Target: DUF433 domain-containing protein from Bacteroidota.

Target sequence: MTTYITERIAIDPDICNGKPIIRGMRITVQTVLEFLFAGTTRDELLYQYPALENEDIDACFEFTIEMMNRNYFIKDIKHVA

Starting binder: SEVDWDDPEELLRIAREVPRMSPEELQRLLDSFRELDPEFDPDELARRIERPEALEAFGAVIAFSAGMPNSPRELVRSIRRFLQ

A model of the two together, with the target as the first chain:
């Protein structure tokens, strides 16, 4: 059961332990962000994951900005799941 | 010890402040990760996040972890694995 939070970000209890994932992929928002802060450039990341798009990376940042503004409550979603 | 790692509101506040932290403030935050994982290397992360997009991603990861029901320790350990 996949629940889309945004156009590109979803939660599925059976995928990645229910962590927010990028649609169509088995990669989490957290993993994308961790690559970026560890020094992987955006271009390198897109090369490493050919199915990943610039818009997916933008969606990861947008998702966390929305969380900072309290527009997404991951706790509430995970409690339902 | 300056950070209440169990308070999601504090983590969100920190995440919003990361882009504005002085180098000294940022270093103190990174040093405090050793309270959660004694094997953590704060100097290595500090070097990685000197780039603007890397710093932005670091703040975003902190915000992300505040929305999760578990464990700042899991965040810090995940960061350490990525830095290896």
């Amino acid at each position: 059961m996949t629940t889309y939070i945004t156009e590109r970000i979803a939660i599925d209890p059976d995928i990645c332990n229910g962590k927010p994932i990028i649609r169509g992929m088995r990669i989490t928002v957290q993993t994308v962000l961790e690559f970026l802060f560890a020094g992987t450039t955006r271009d390198e990341l897109l090369y490493q994951y050919p199915a990943l798009e610039n818009e997916d990376i933008d969606a990861c940042f947008e998702f966390t900005i929305e969380m900072m503004n309290r527009n997404y409550f991951i706790k509430d979603i995970k409690h339902v799941a | 010890s300056e950070v209440d790692w169990d308070d999601p509101e504090e983590l969100l506040r920190i995440a919003r402040e990361v882009p504005r932290m002085s180098p000294e403030e940022l270093q103190r935050l990174l040093d405090s990760f050793r309270e959660l994982d004694p094997e953590f290397d704060p100097d290595e992360l500090a070097r990685r996040i000197e780039r603007p997009e890397a710093l932005e991603a670091f703040g975003a990861v902190i915000a992300f972890s505040a929305g999760m029901p578990n464990s700042p320790r899991e965040l810090v350990r995940s960061i350490r694995r990525f830095l290896q």

All structures and binding effects described here are computed predictions, not experimental measurements.

## Step 1: Position 60

Q: What does A60D, in helix 4, do to the starting binder, the first parent?

A: It is predicted to be strongly deleterious. Binder Ala60 sits against the target's Leu33 and Thr64, whereas the variant cannot be placed reliably. The site probably has neither room for aspartate nor a way to offset its buried charge. Ala60 stays.

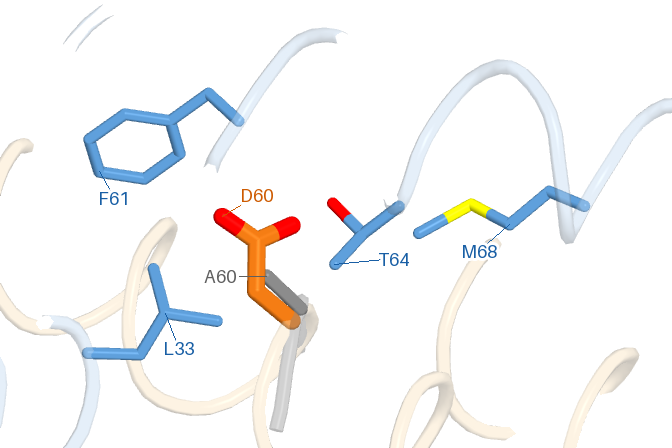
A60D overlaid on the parent's pose, with the old side chain gray, the new one orange and target Leu33, Phe61, Thr64 and Met68 blue. Throughout, dashed lines are the polar contacts of just the one model drawn; the description keeps to bonds found in a majority of the models.

## Step 2: Positions 53 and 67

Q: How does E53P+G67F, at opposite ends of helix 4, fare?

A: The pair is predicted to be strongly deleterious and is dropped. In the parent, Glu53 forms a salt bridge with target Arg42, and Gly67 grazes target Ile74 and Lys75. The variant has no dependable bound structure. Proline cannot make that bridge and phenylalanine may crowd the target, so either could be responsible.

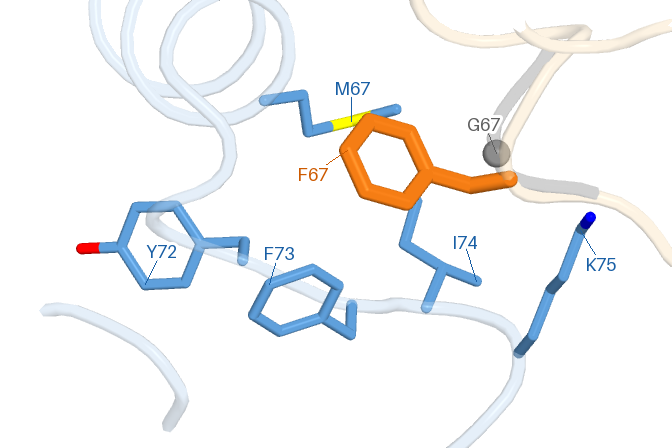
G67F overlaid on the parent's pose, with target Met67, Ile74 and Lys75.

## Step 3: Positions 41, 48 and 67

Q: What happens with D41S+R48L+G67F?

A: The combination is predicted to be deleterious, so the parent stands. Binder Asp41, in a loop, has no lasting target contact, but Arg48 in helix 3 rests on target Ala38 and hydrogen-bonds to its backbone. A leucine side chain cannot supply that bond, though the variant's placement is too uncertain to assign a cause.

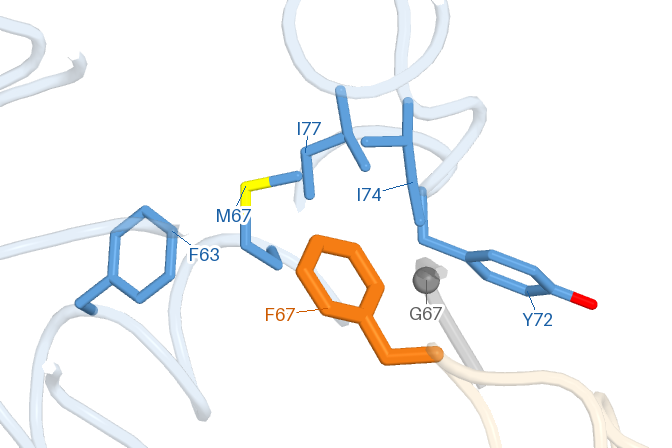
G67F with target Phe63, Met67, Tyr72 and Ile74.

## Step 4: Positions 57, 58 and 67

Q: How does helix 4 respond to A57R+F58L+G67I?

A: These edits are predicted to be strongly deleterious, and none is kept. Binder Ala57 nestles among target Leu36, Phe37 and Phe61, and binder Phe58 also meets Phe37. No credible binding mode emerges for the variant. A long, charged arginine seems ill suited to this hydrophobic patch, although its effect is not isolated.

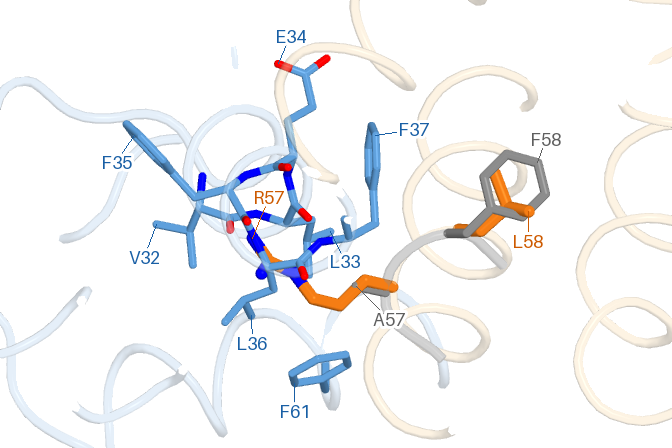
A57R+F58L overlaid on the parent's pose, with target Leu36, Phe37 and Phe61.

## Step 5: Positions 48, 61 and 67

Q: How does R48L+V61I+G67F compare with the parent?

A: It is predicted to be deleterious and is set aside. Binder Val61 in helix 4 contacts target Leu33 and Phe37, but where isoleucine would sit is uncertain. Every variant that enlarges binder Gly67 does worse, which suggests limited room there, yet each carries other edits too.

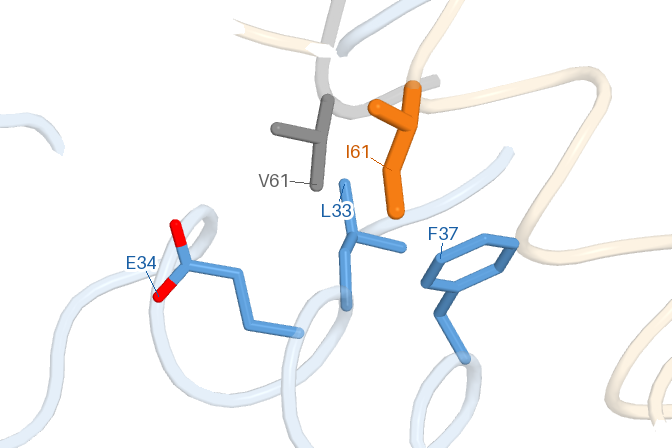
V61I with target Leu33, Glu34 and Phe37.

## Step 6: Position 69

Q: What is the effect of P69R, in the loop after helix 4?

A: The edit is predicted to be beneficial, and the variant becomes the parent. Binder Pro69 lies against target Lys78, while Arg69 only brushes target Phe73. Next door, binder Met68 gains contacts with target Pro20 and Met67. Removing the rigid proline may let this methionine settle onto a nonpolar surface, making the benefit indirect.

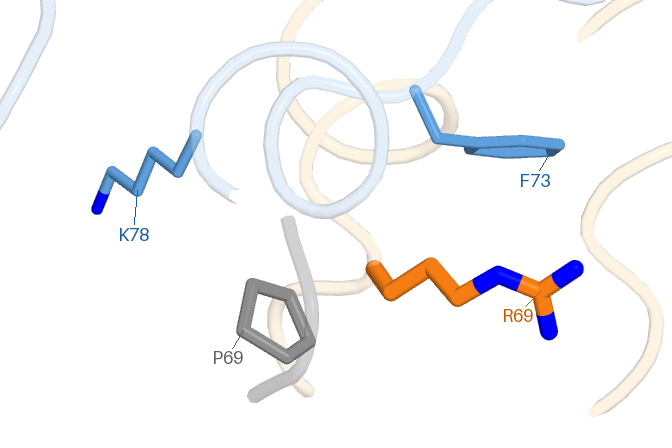
P69R with target Phe73 and Lys78.

## Step 7: Positions 61 and 79

Q: V61F+I79A enlarges a side chain in helix 4 and shrinks one in helix 5. What follows?

A: Together they are predicted to be beneficial, and both carry forward. Binder Phe61 gives up valine's contact with target Leu33, keeps Phe37 and reaches Gln30 and Glu34. Binder Ala79 retains little of isoleucine's contact with Phe37. The ring plausibly covers more of the target helix while alanine makes room, but neither edit is tested alone.

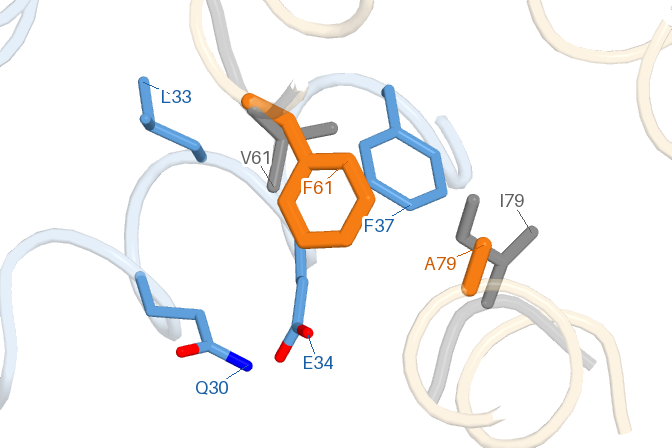
V61F+I79A with target Gln30, Leu33, Glu34 and Phe37.

## Step 8: Position 70

Q: What does the loop edit N70M do?

A: It is predicted to be neutral. Neither asparagine nor methionine engages the target consistently, so the added hydrophobic surface presumably has nothing to cover. The parent keeps Asn70.

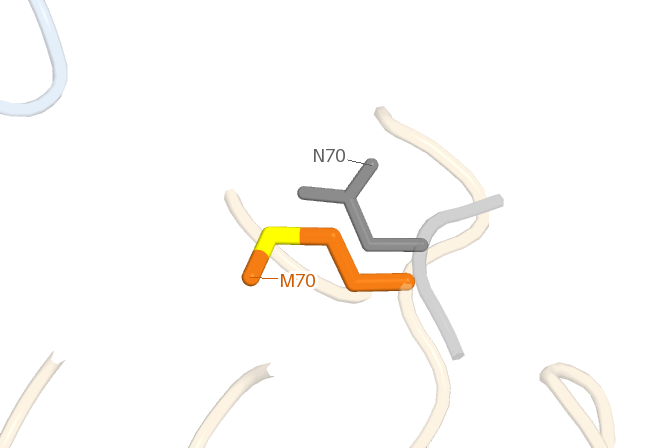
N70M, with no target residue near enough to draw.

## Step 9: Position 51

Q: R51D reverses a charge in the loop before helix 4. How does it fare?

A: The reversal is predicted to be deleterious, and Arg51 stays. The binder's arginine skims target Leu36, Gly39, Thr40 and Thr41, whereas aspartate holds no contact. Since the lost contacts are faint, the cost may come from introducing a negative charge here.

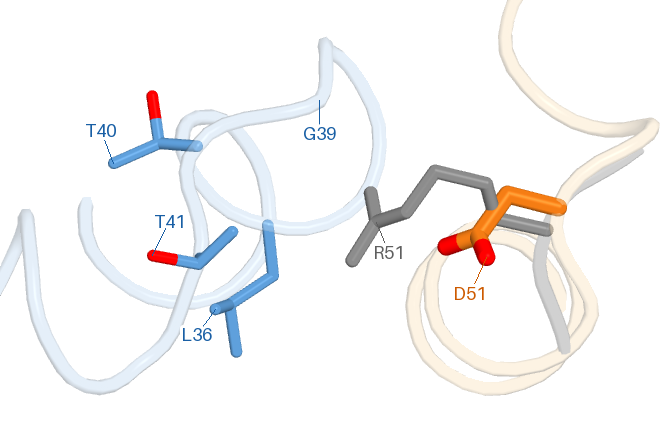
R51D with target Leu36, Gly39, Thr40 and Thr41.

## Step 10: Positions 54, 61 and 66

Q: What comes of A54G+F61I+A66V, all in helix 4?

A: The set is predicted to be strongly deleterious and is discarded. The parent's Ala54 and Phe61 both touch target Phe37, while its Ala66 just reaches target Phe73. The variant cannot be positioned with confidence. Glycine may loosen the helix and isoleucine lacks the ring's reach, but their shares cannot be separated.

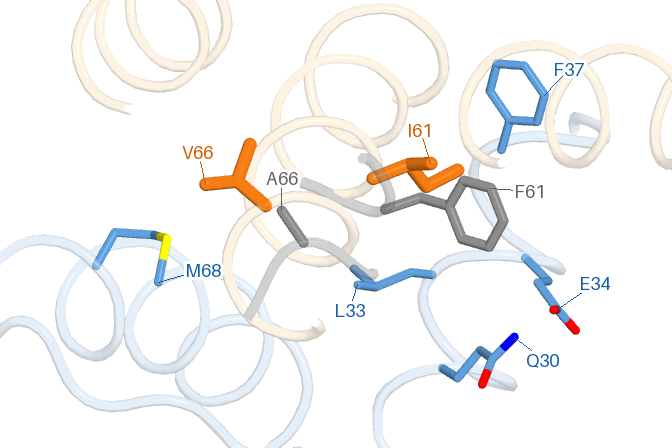
F61I+A66V with target Gln30, Glu34, Phe37 and Met68.

## Step 11: Position 78

Q: How does S78V, in helix 5, affect the design?

A: It is predicted to be strongly deleterious. Binder Ser78 hydrogen-bonds to target Gln30 and Glu34, while valine merely leans on Glu34. A likely problem is a branched, nonpolar group pressed against a carboxylate with no hydrogen bond to offer. Serine is retained.

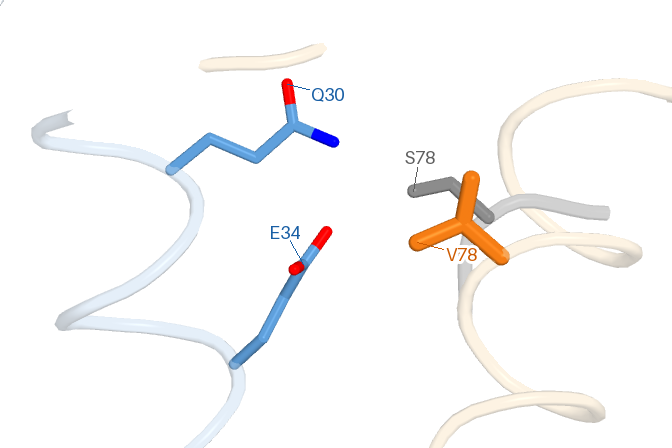
S78V with target Gln30 and Glu34.

## Step 12: Position 64

Q: What does F64Q do in helix 4?

A: This edit is predicted to be strongly deleterious, leaving the parent unchanged. Binder Phe64 fits among target Pro20, Val29, Gln30 and Phe63, and with glutamine no trustworthy complex is obtained. This largely hydrophobic pocket appears to need nonpolar bulk that an amide cannot provide.

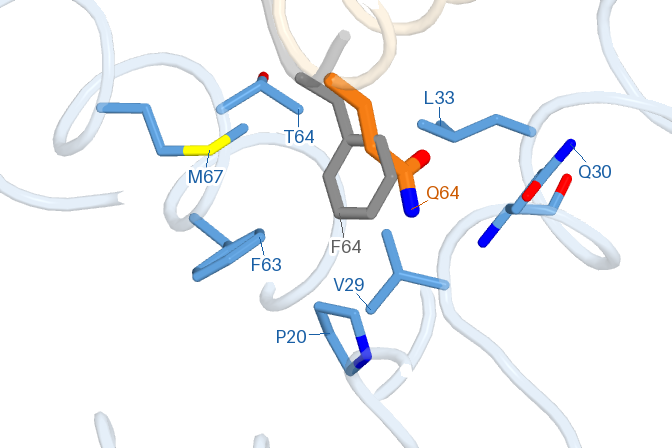
F64Q with target Pro20, Val29, Gln30 and Phe63.

## Step 13: Positions 56 and 58

Q: What is the outcome of E56N+F58M, in helix 4?

A: The two are predicted to be strongly deleterious and are not adopted. Binder Glu56 rests on target Phe61 and binder Phe58 on target Phe37, and both replacements make only glancing contact. Binder Ser78 also loses its hydrogen bond to target Gln30. Looser packing against both aromatic rings may account for the decline.

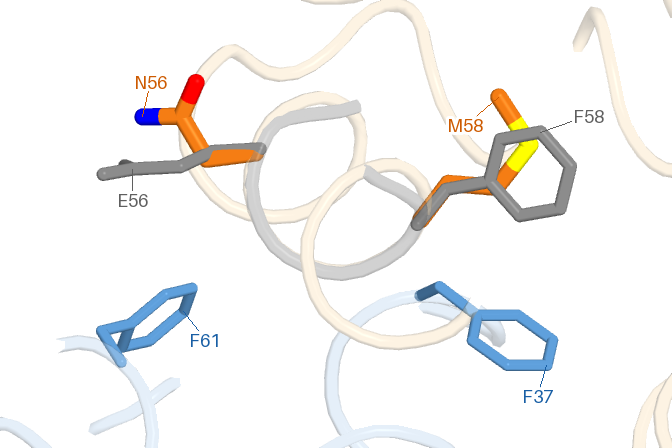
E56N+F58M with target Phe37 and Phe61.

## Step 14: Positions 49, 66 and 82

Q: I49L+A66V+F82A spans helices 3, 4 and 5. How does it compare?

A: It is predicted to be strongly beneficial and gives the new parent. Binder Leu49 sits against target Phe37, which isoleucine hardly reaches. Binder Ala82 contacts target Glu34 and Phe37, where phenylalanine contacts Glu34 and Phe35. Binder Val66 loses alanine's faint touch on target Phe73, and binder Arg51 settles onto target Thr41.

Closer packing around Phe37 is a plausible explanation, though no single edit can take the credit. Binder Ser78 loses both hydrogen bonds, suggesting that their loss alone does not explain step 11.

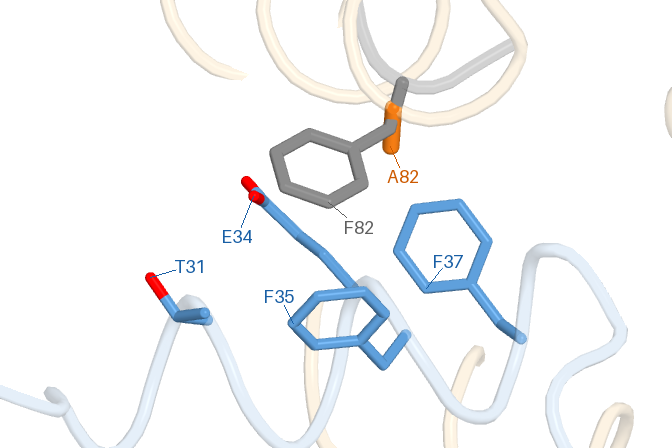
F82A with target Glu34, Phe35 and Phe37.

## Step 15: Positions 48, 61 and 78

Q: What does R48V+F61L+S78N do across the same helices?

A: The trio is predicted to be strongly deleterious, so the parent remains. Binder Val48 still touches target Ala38 but lacks arginine's backbone hydrogen bond. Binder Leu61 trades target Gln30 for Leu33, and Asn78, like serine, only grazes target Gln30 and Glu34.

Binder Arg51 shifts from target Thr41 to Gly39, bonding to its backbone, and binder Leu83 gains target Phe37. These gains apparently fail to offset the lost bond and ring, although the contacts do not clearly explain so large a drop.

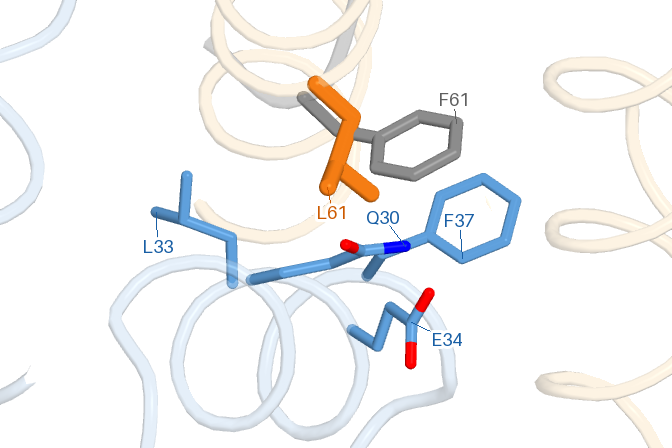
F61L with target Gln30, Leu33, Glu34 and Phe37.

## Step 16: Positions 58 and 61

Q: F58L+F61G replaces two aromatic residues in helix 4. What results?

A: The change is predicted to be deleterious, and both rings stay. Binder Leu58 still meets target Phe37, but Gly61 gives up target Gln30, Glu34 and Phe37 for a faint contact with Leu33. Binder Leu49 also comes away from Phe37. Thinner coverage of that ring probably contributes.

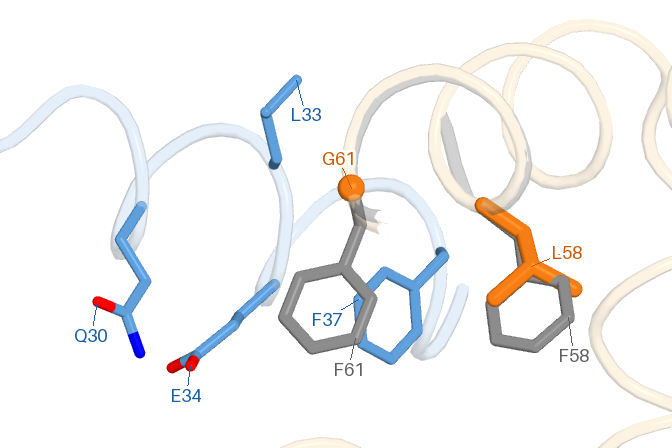
F58L+F61G with target Gln30, Leu33, Glu34 and Phe37.

## Step 17: Positions 16 and 51

Q: How does the parent respond to R16L+R51T?

A: The pair is predicted to be neutral and is not carried forward. In helix 1, binder Leu16 keeps arginine's packing against target Met68 without the backbone hydrogen bond. Binder Thr51 loses the contact with target Thr41. Both interactions seem dispensable, unless the edits have opposing effects that cancel.

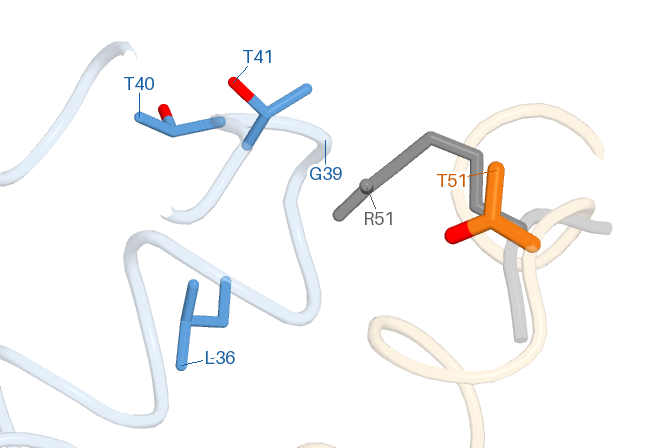
R51T with target Leu36, Gly39, Thr40 and Thr41.

## What the predictions favor

The best design comes from step 14. It carries I49L+V61F+A66V+P69R+I79A+F82A, which together are predicted to be strongly beneficial relative to the start.

Final binder: SEVDWDDPEELLRIAREVPRMSPEELQRLLDSFRELDPEFDPDELARRLERPEALEAFGAFIAFSVGMRNSPRELVRSARRALQ

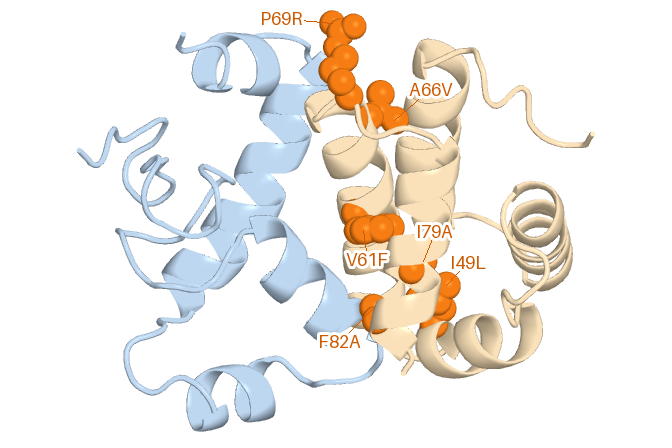
The final complex, with the target pale blue, the binder pale orange and side chains that differ from the start as orange spheres.

The predictions favor a mostly hydrophobic interface built on binder helix 4. Target Phe37 is its hub, surrounded by binder Leu45, Leu49, Ala54, Ala57, Phe58, Phe61, Ala79 and Ala82. The preferred arrangement mixes sizes: aromatic rings at 58 and 61, leucine at 49 and alanines at 79 and 82, although these preferences come from combined edits.

A second patch, around target Pro20, Val29, Phe63 and Met67, favors a large nonpolar residue at binder position 64, supported by binder Met68, with arginine preferred to proline at 69. Binder positions 57 and 60 appear to need small, uncharged side chains. At the rim, the best design keeps binder Arg48 bonded to the backbone of target Ala38 and binder Glu53 paired with target Arg42.

On the binder, the predictions argue against aspartate at 51 or 60, glutamine at 64 and valine at 78. Less directly, they also disfavor adding bulk at 57 or 67 and removing the rings at 58 and 61.